An antibody against this MmcQ/YjbR family DNA-binding protein from Thomasclavelia faced a surface where aromatic and aliphatic side chains mingle with polar and charged groups. Burying the former is generally favorable, whereas burying the latter is costly unless their hydrogen bonds to water are replaced. All structures and binding changes below were computed, not measured.

Target sequence: MQQCIDGNPYRTRILDYVAERYQSYPQFPWKSAPEHGTLKTAKGKWYGVIMHIPYRSLGIDVDGMTDVCNLKNRPEFIQELIDYKCFYPAYHMNKTYWFTILLDQKLSWKQLQELIDESYRLVSAGK

Starting antibody Fv: VH: EVQLVESGAEVKKPGSSVKVSCMASGGTFSIDTFSWVRQAPGQGLEWMGGIIIDFGKTNYAQKFQGRVTITADASTSTVYMELSSLRSEDTAVYYCARVDLEMTESGFTFTMDVWGQGTTVTVSS VL: QSALTQPASLSGSPGQSITISCSGSSSDIERLNSVSWYQQHPGKAPKLIIYDVSKRPSGVSDRLSGSKSGTTASLTISGLQAEDEADYYCSSSISDNVHVFGGGTKLTVL

Backbone model:
């Protein structure tokens, strides 16, 4: 069940952004996880996964659920990006090429857009 | 890296129960998935059941439904398998395995990528 | 019988290639997105050698390859060596963390 979104609706902003920029709409392939949406390029390759998961799934000792997004990047960039505050090792994806963004944090929208665009670019180039 | 250490060998009488433990280290227990697999002497591998801790879900092979219970204790990073109403044919090596749950473009994959050393359970009268 | 059928035993000579089959019903294999293969030497725990049909974990020789066609998955070992002598099991995930194993294949290197 999705948490109340009366705080920071980055989930909605991300979905609006990729719809406008890439004509990319989430698909929800998992009945057991209906809030987990895959974001695909025109060729059908994943460049993002937006999800609603327990904080404890990221190792955060807090009750409740949070929105997160998995994105792709180069391994060396990911290694420097992980801070266990906004950026975590990838949730249920390859941790070398994917990372998780905690969307309840005060992250720059511009930085988030740049990360989304880079993921889309890498996946489109076949990386 | 994830490592699994199982409890020691057990000798049990028919009709009793056994509870085997599997302590995990080197990973994030709250998002791990585990399976129990047994192997009778000279026989193949037989899946018994498993637990997806992140989803709070257990599944059991139909053959063991009603006799097997799989539980987890996050405070000790330990998974347990309890088999009741033991019979001589339950004599086997019992393995725990960490199951890598990965979201891929082909869907969810469940791969037993790390195995415990095995626990020998002997049921004799 | 097991839902996945493997030959009980196979043999090959050093340097040759051998293929171990793993057959299921059309609905079981067709619906399952991943097939795994495990190698087990005597007295040891099983070891994952192939996952998701054809992917190799780090540290597994590229002499081992996996494939799937229709309702049959295959493990091929090329350049057969003495250390390849072991039992081999195929496995398929048939729902969320529900698994089935083949009956196993004893591979002998002569």
């Amino acid at each position: 069940m999705q948490q109340c979104i009366d705080g920071n609706p980055y989930r909605t902003r991300i979905l609006d952004y990729v719809a406008e920029r890439y004509q990319s709409y989430p698909q929800f392939p998992w009945k057991s996880a209906p809030e987990h949406g895959t974001l695909k390029t025109a060729k059908g390759k994943w460049y993002g996964v937006i999800m609603h998961i327990p904080y404890r799934s990221l190792g955060i000792d807090v009750d409740g659920m949070t929105d997160v997004c998995n994105l792709k990047n180069r391994p060396e960039f990911i290694q420097e990006l992980i801070d266990y505050k906004c950026f975590y090792p990838a949730y249920h994806m390859n941790k070398t090429y994917w990372f998780t963004i905690l969307l309840d944090q005060k992250l720059s929208w511009k930085q988030l857009q740049e990360l989304i665009d880079e993921s889309y670019r890498l996946v489109s180039a076949g990386k | 890296e994830v490592q699994l250490v199982e409890s020691g060998a057990e000798v049990k009488k028919p009709g009793s129960s056994v509870k085997v433990s599997c302590m995990a280290s080197g990973g994030t227990f709250s998002i791990d998935t585990f399976s129990w697999v047994r192997q009778a002497p000279g026989q193949g591998l037989e899946w018994m059941g498993g637990i997806i801790i992140d989803f709070g879900k257990t599944n059991y092979a139909q053959k063991f439904q009603g006799r097997v219970t799989i539980t987890a204790d996050a405070s000790t990073s330990t998974v347990y398998m309890e088999l009741s109403s033991l019979r001589s044919e339950d004599t086997a090596v019992y393995y725990c395995a960490r199951v890598d749950l990965e979201m891929t473009e082909s869907g969810f994959t469940f791969t037993m990528d790390v195995w415990g050393q095995g626990t020998t359970v002997t049921v004799s009268s | 019988q097991s839902a996945l059928t493997q030959p009980a035993s196979l043999s090959g000579s050093p340097g040759q290639s051998i293929t171990i089959s793993c057959s299921g019903s059309s609905s079981d294999i067709e619906r399952l997105n991943s097939v795994s293969w495990y190698q087990q030497h005597p007295g040891k725990a099983p070891k994952l050698i192939i996952y998701d049909v054809s992917k190799r974990p780090s540290g597994v020789s590229d002499r081992l390859s996996g494939s799937k066609s229709g309702t049959t998955a295959s493990l091929t070992i090329s350049g057969l060596q003495a250390e390849d002598e072991a039992d081999y099991y195929c496995s398929s995930s048939i729902s969320d963390n529900v698994h089935v194993f083949g009956g196993g294949t004893k591979l002998t290197v002569l």

H: and L: mark heavy- and light-chain residues, and unprefixed residues belong to the target. Numbering is sequential along each chain. The starting design, which could not be placed reliably on the target, was the first reference.

## Variant 1

In predicted binding, the H:Glu105Asp variant was impaired. The substitution shortened an acidic side chain in CDR-H3. Neither design docked convincingly, so contacts offered no explanation.

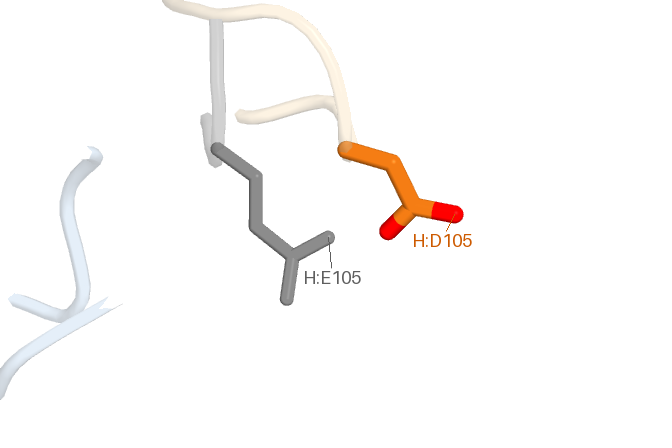
H:Glu105Asp, with the old binder laid onto the new pose (old side chain gray, new orange; target residues, blue in close-ups, were too distant to draw). Here and below, any dashes link polar atoms that lie close in one sampled model; only those that persist from model to model count as bonds in the text.

## Variant 2

With H:Ile31Gly/H:Asp54Ser, the target was expected to be held more weakly. CDR-H1 lost a hydrophobic side chain and CDR-H2 a charge, but placement remained uncertain and neither change could be singled out.

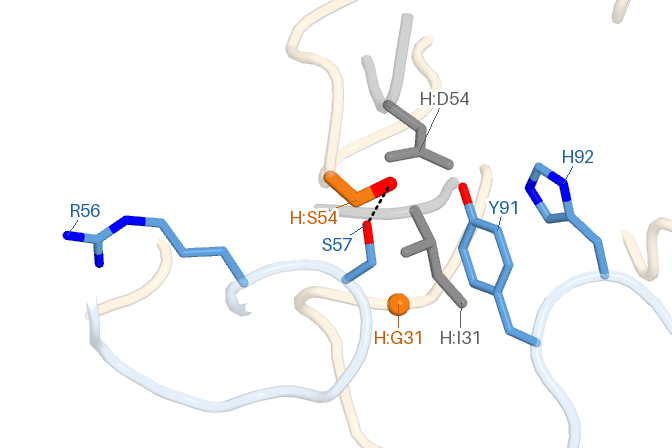
H:Ile31Gly/H:Asp54Ser with Arg56, Ser57, Tyr91 and His92.

## Variant 3

H:Leu101Asn was predicted to bind more loosely than the starting design. An amide replaced a hydrocarbon side chain in CDR-H3, again without a dependable complex to interpret.

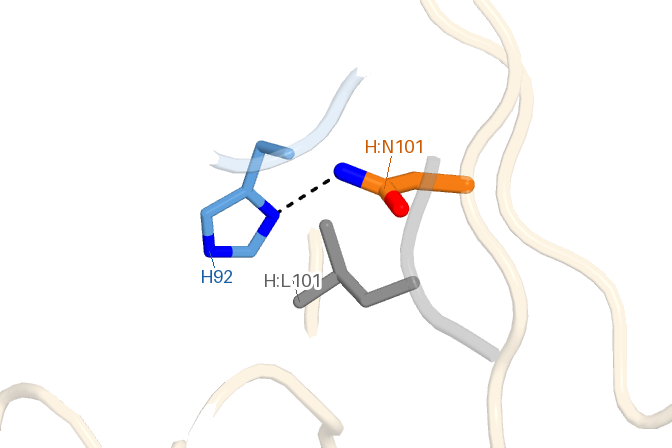
H:Leu101Asn beside His92.

## Variant 4

H:Thr33Ser shifted modelled binding favorably and was carried forward. A defined pose emerged, although H:Ser33 made no lasting target contact. Removing the methyl group may have acted indirectly, through the shape of CDR-H1.

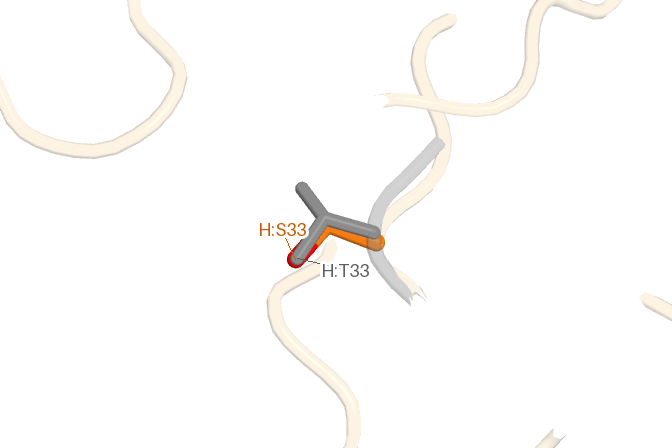
H:Thr33Ser, with no target residue close enough to draw.

## Variant 5

H:Thr28Ile was computed to bind more tightly than the best design so far and was retained. The CDR-H1 threonine had made no persistent contact, whereas isoleucine lay against Leu58 and Gly59. This added nonpolar contact apparently outweighed the loss of H:Met103 packing against Tyr91.

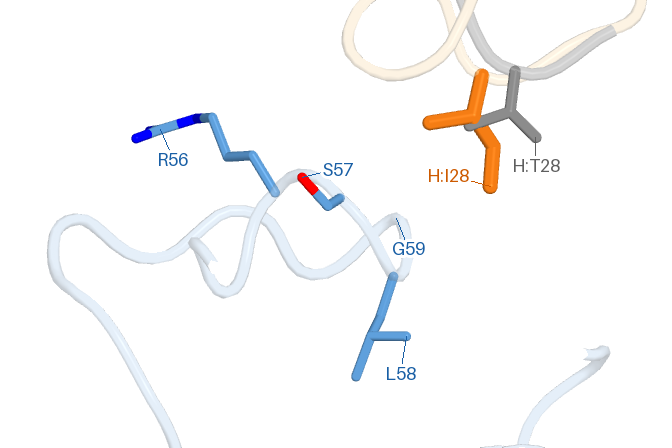
H:Thr28Ile with Arg56, Ser57, Leu58 and Gly59.

## Variant 6

Modelled binding of the H:Leu101Ile variant was impaired. Isoleucine still met His92, but the hydrogen bond from the binder backbone to that residue disappeared. The pose shifted, breaking the H:Glu105 bond to the Trp46 backbone and the H:Phe108 contact with Trp30. Branching nearer the backbone may have disturbed CDR-H3, and new CDR-H1 contacts evidently did not compensate.

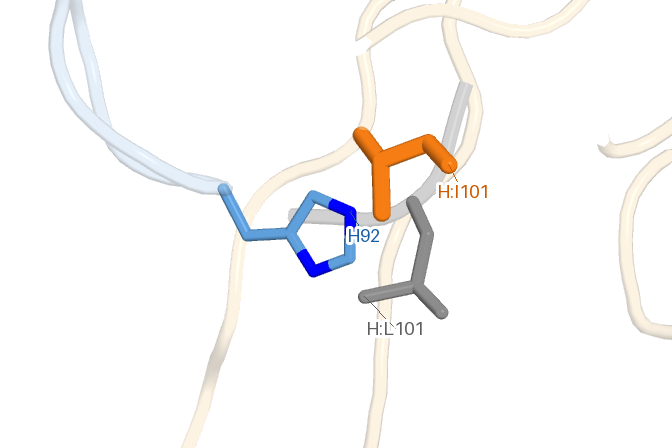
H:Leu101Ile beside His92.

## Variant 7

With H:Gly107Ser/L:Asp96Asn, the predicted hold on the target was far weaker. The CDR-H3 glycine had grazed Trp30, and the CDR-L3 aspartate Ser32. The variant no longer docked reliably, a loss that such slight contacts did not explain or tie to either substitution.

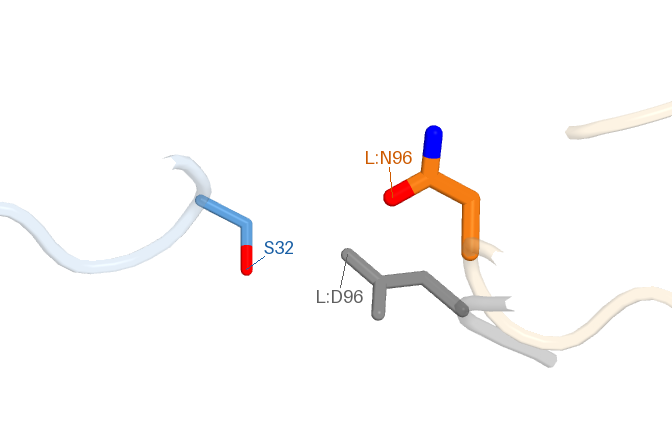
L:Asp96Asn beside Ser32, with the variant laid onto the earlier design's pose.

## Variant 8

H:Ser30Met/H:Asp32Leu was predicted to be tighter than the best design so far, and both CDR-H1 substitutions were kept. Position 30 traded a hydrogen bond to the Arg56 backbone for packing against that residue, and H:Ile31 gained contact with His92. Position 32 stayed clear of the target. Greater nonpolar coverage plausibly helped, though neither change was tested alone.

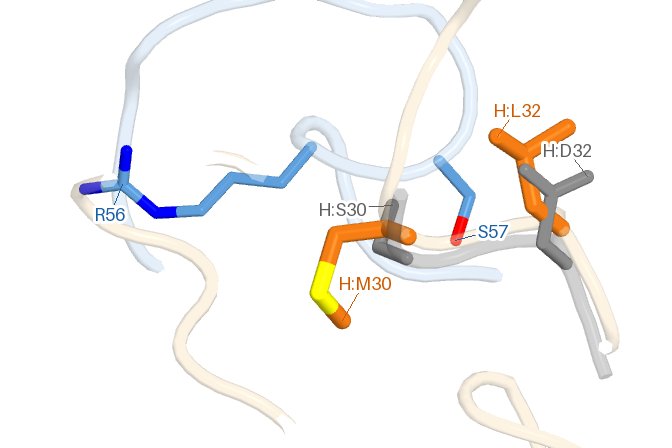
H:Ser30Met/H:Asp32Leu with Arg56 and Ser57.

## Variant 9

H:Val99Ala/H:Asp100Glu/H:Phe108Leu moved computed binding in a favorable direction, and all three CDR-H3 changes were adopted. Position 99 remained out of contact, the longer H:Glu100 just reached Lys95, and leucine took over phenylalanine's place against Trp30. H:Met30 also gained Pro54. An aromatic ring was thus dispensable at 108, but the source of the gain was unresolved.

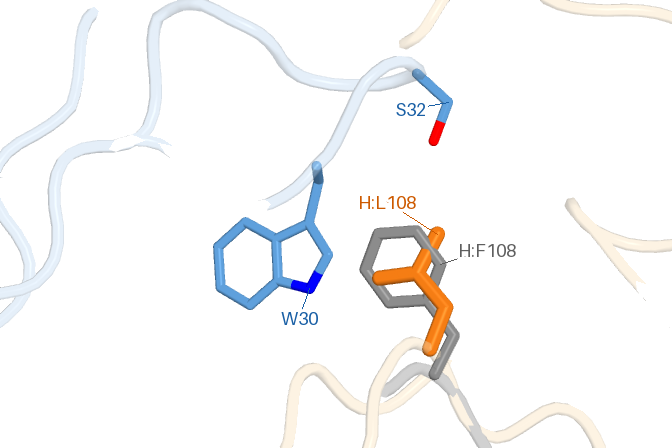
H:Phe108Leu with Trp30 and Ser32.

## Variant 10

H:Ile28Leu/H:Phe55Ile/H:Met103Leu was expected to bind less tightly than the best design so far. In a shifted pose, position 28 left Ser57 and Gly59 for Tyr84. CDR-H2 position 55 gave up Ser32, Ala33 and His92 and only brushed Tyr91. H:Leu103 kept Trp30 and the backbone bond with His92 but lost packing against His92 and Met93. All three remained hydrophobic, suggesting that shape mattered.

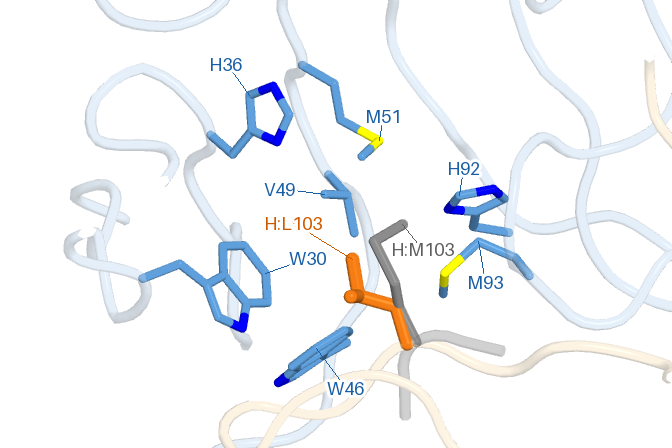
H:Met103Leu with target residues including Trp30, Met51, His92 and Met93.

## Variant 11

Predicted binding of the H:Phe55Thr/H:Glu105Trp variant was severely impaired, and no trustworthy pose remained. H:Phe55 had covered Ser32, Ala33 and His92, while H:Glu105 had rested on Trp46 and hydrogen-bonded to its backbone. Losing the phenyl ring, replacing the carboxylate with a bulky indole, or both could have been responsible.

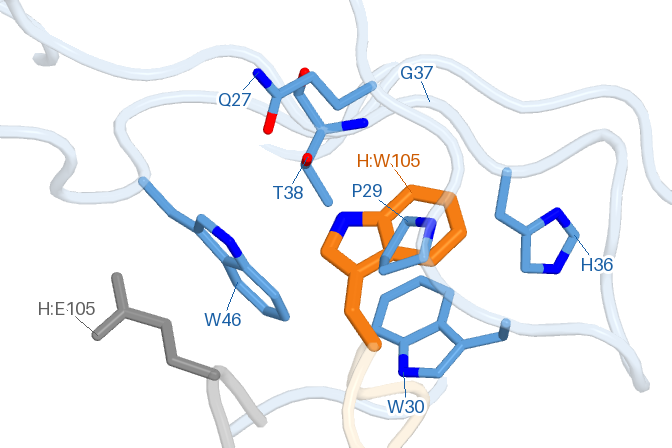
H:Glu105Trp with target residues including Pro29, Trp30, His36 and Trp46, the variant laid onto the earlier design's pose.

## Variant 12

With H:Gly107Asn/L:His99Phe, the target was expected to be held more tightly, and the pair was carried forward. Where glycine had only skimmed Trp30, H:Asn107 hydrogen-bonded to it through the binder backbone, as did H:Thr104. H:Lys57 gained Ser32, and H:Met103 regained Tyr91. CDR-L3 position 99 made no stable contact before or after. Either change may have seated CDR-H3 better.

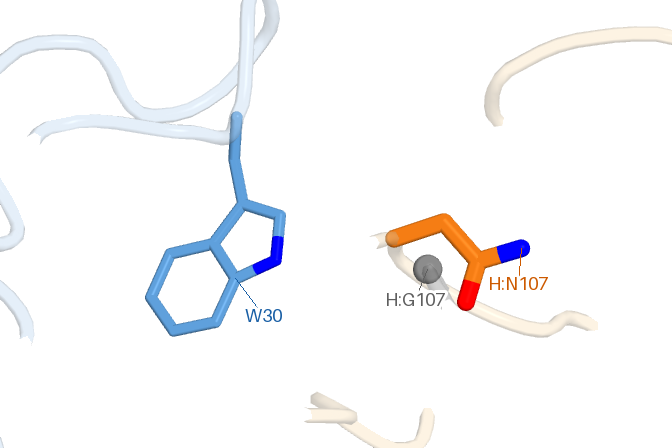
H:Gly107Asn beside Trp30.

## Variant 13

H:Leu108Lys was computed to be far looser than the best design so far. Leucine had lain against Trp30, and with lysine the complex could not be modelled reliably. Since phenylalanine had also served here, the position probably needed a nonpolar side chain and could not accommodate a positive charge.

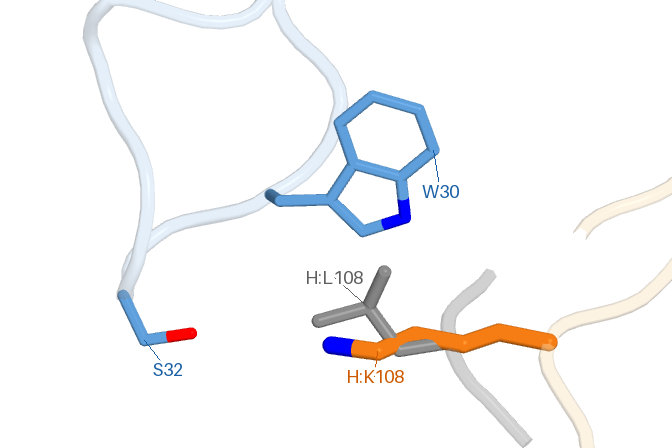
H:Leu108Lys with Trp30 and Ser32.

## Variant 14

H:Leu101Ser/H:Met103Tyr shifted predicted binding unfavorably. Serine kept contact with His92 and added a hydrogen bond to it, while tyrosine gained His36 but lost Tyr91. Farther away, H:Ile28 exchanged Ser57 and Gly59 for Tyr84 and Pro89, and H:Met30 lost Pro54. The new interactions apparently did not repay this rearrangement.

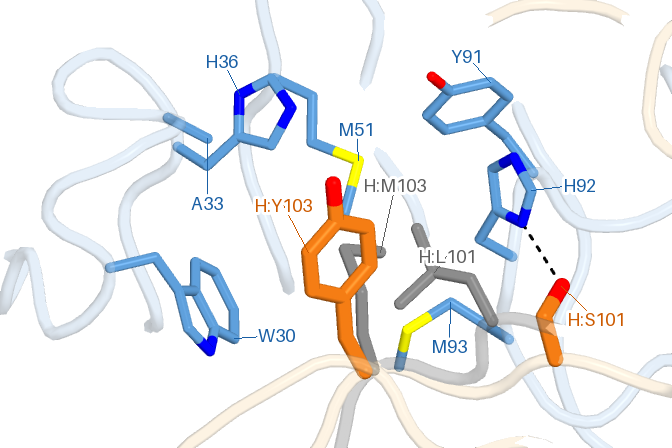
H:Leu101Ser/H:Met103Tyr with target residues including Trp30, His36, Tyr91 and His92.

## Variant 15

Taken alone, H:Thr104Asp was predicted to bind much less tightly than the best design so far. Aspartate only grazed Trp30 and Trp46, and the backbone hydrogen bonds from H:104 and H:107 to Trp30 vanished, although H:Leu101 regained one to His92. A carboxylate near these rings may have been costly to desolvate or may have distorted the loop.

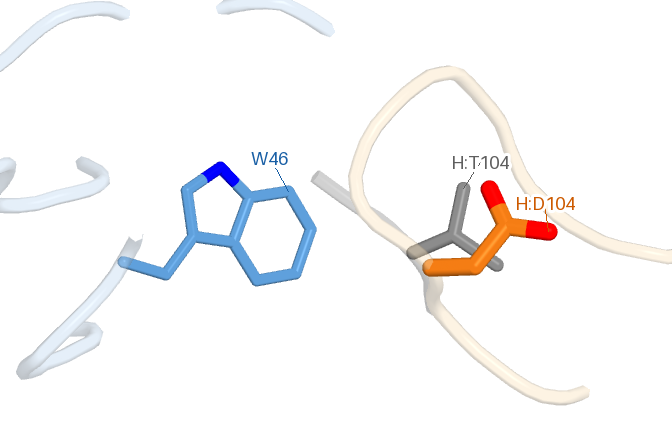
H:Thr104Asp beside Trp46.

## Variant 16

In modelled binding, the L:Ser93Gln variant was improved, and it was retained. Neither residue at this CDR-L3 position engaged the target consistently, so contacts did not explain the gain.

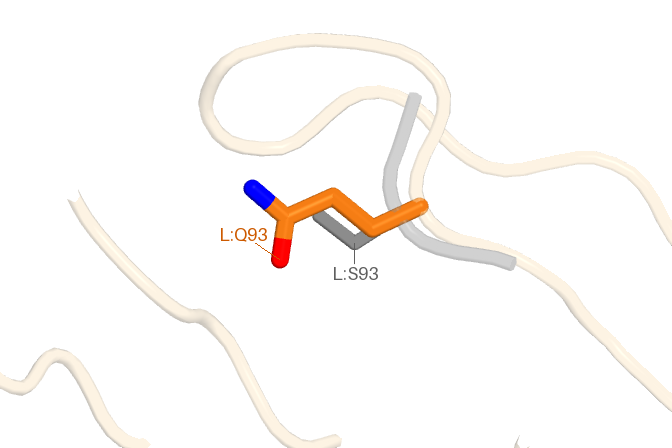
L:Ser93Gln, with no target residue close enough to draw.

## Variant 17

With H:Ile28Ser/H:Glu105Ile, a weaker hold on the target was predicted. Serine abandoned Ser57, Leu58 and Gly59, making only glancing contact with Arg56. H:Ile105 lay against Lys40, Lys45 and Trp46, but its side chain could not hydrogen-bond to the Trp46 backbone. Either loss could have contributed.

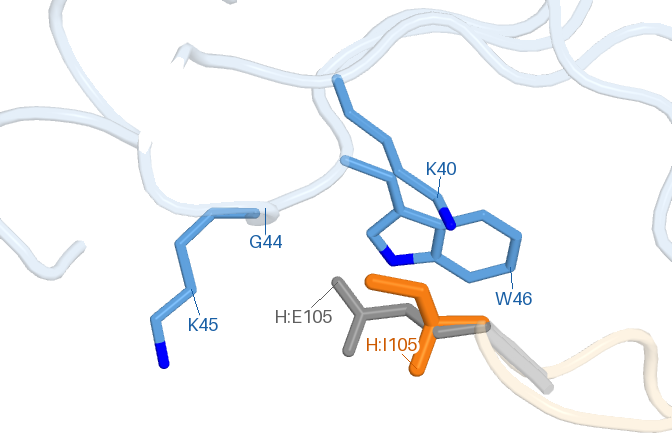
H:Ile28Ser/H:Glu105Ile at position 105, with Lys40, Gly44, Lys45 and Trp46.

## The resulting design and the target's preferences

Variant 16 was best overall, with a confidently modelled interface and far better predicted binding than the start.

Final sequence: VH: EVQLVESGAEVKKPGSSVKVSCMASGGIFMILSFSWVRQAPGQGLEWMGGIIIDFGKTNYAQKFQGRVTITADASTSTVYMELSSLRSEDTAVYYCARAELEMTESNLTFTMDVWGQGTTVTVSS VL: QSALTQPASLSGSPGQSITISCSGSSSDIERLNSVSWYQQHPGKAPKLIIYDVSKRPSGVSDRLSGSKSGTTASLTISGLQAEDEADYYCSSQISDNVFVFGGGTKLTVL

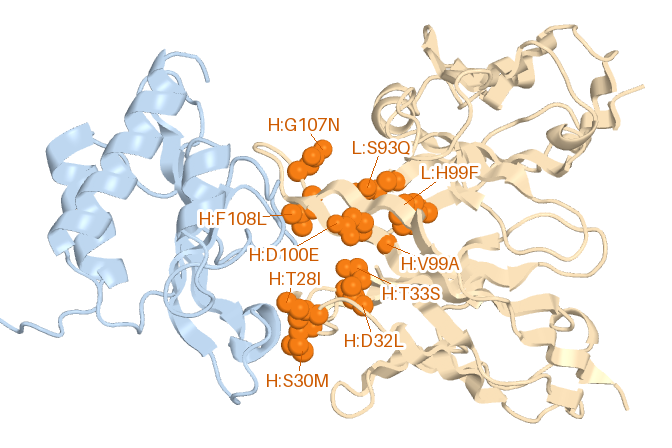
The final complex, with the target pale blue, the binder pale orange and side chains that differ from the start as orange spheres.

The predictions favored an interface carried mainly by the heavy chain. In CDR-H3, they favored flexible H:Met103 among Trp30, Met51, Tyr91, His92 and Met93, leucine at H:101 against His92, and a nonpolar H:108 against Trp30. Hydrogen bonds accompanied this packing: from the backbones of H:Thr104 and H:Asn107 to Trp30, between the H:Met103 and His92 backbones, and from H:Glu105 to the Trp46 backbone.

Around these, the models favored hydrophobic H:Ile28, H:Met30 and H:Ile31 along the Pro54–Gly59 stretch and aromatic H:Phe55 against Ala33, His36 and His92. Acidic H:Asp54 hydrogen-bonded to Ser57 and Tyr91, and L:Asp96 to Ser32. Several of these preferences rested on combined substitutions and were therefore less certain.

The predictions argued most clearly against lysine at H:108 and aspartate at H:104, both near Trp30. They also disfavored every tested replacement of H:Leu101, H:Met103, H:Phe55 or H:Glu105, alone or in combination, including changes as conservative as leucine to isoleucine.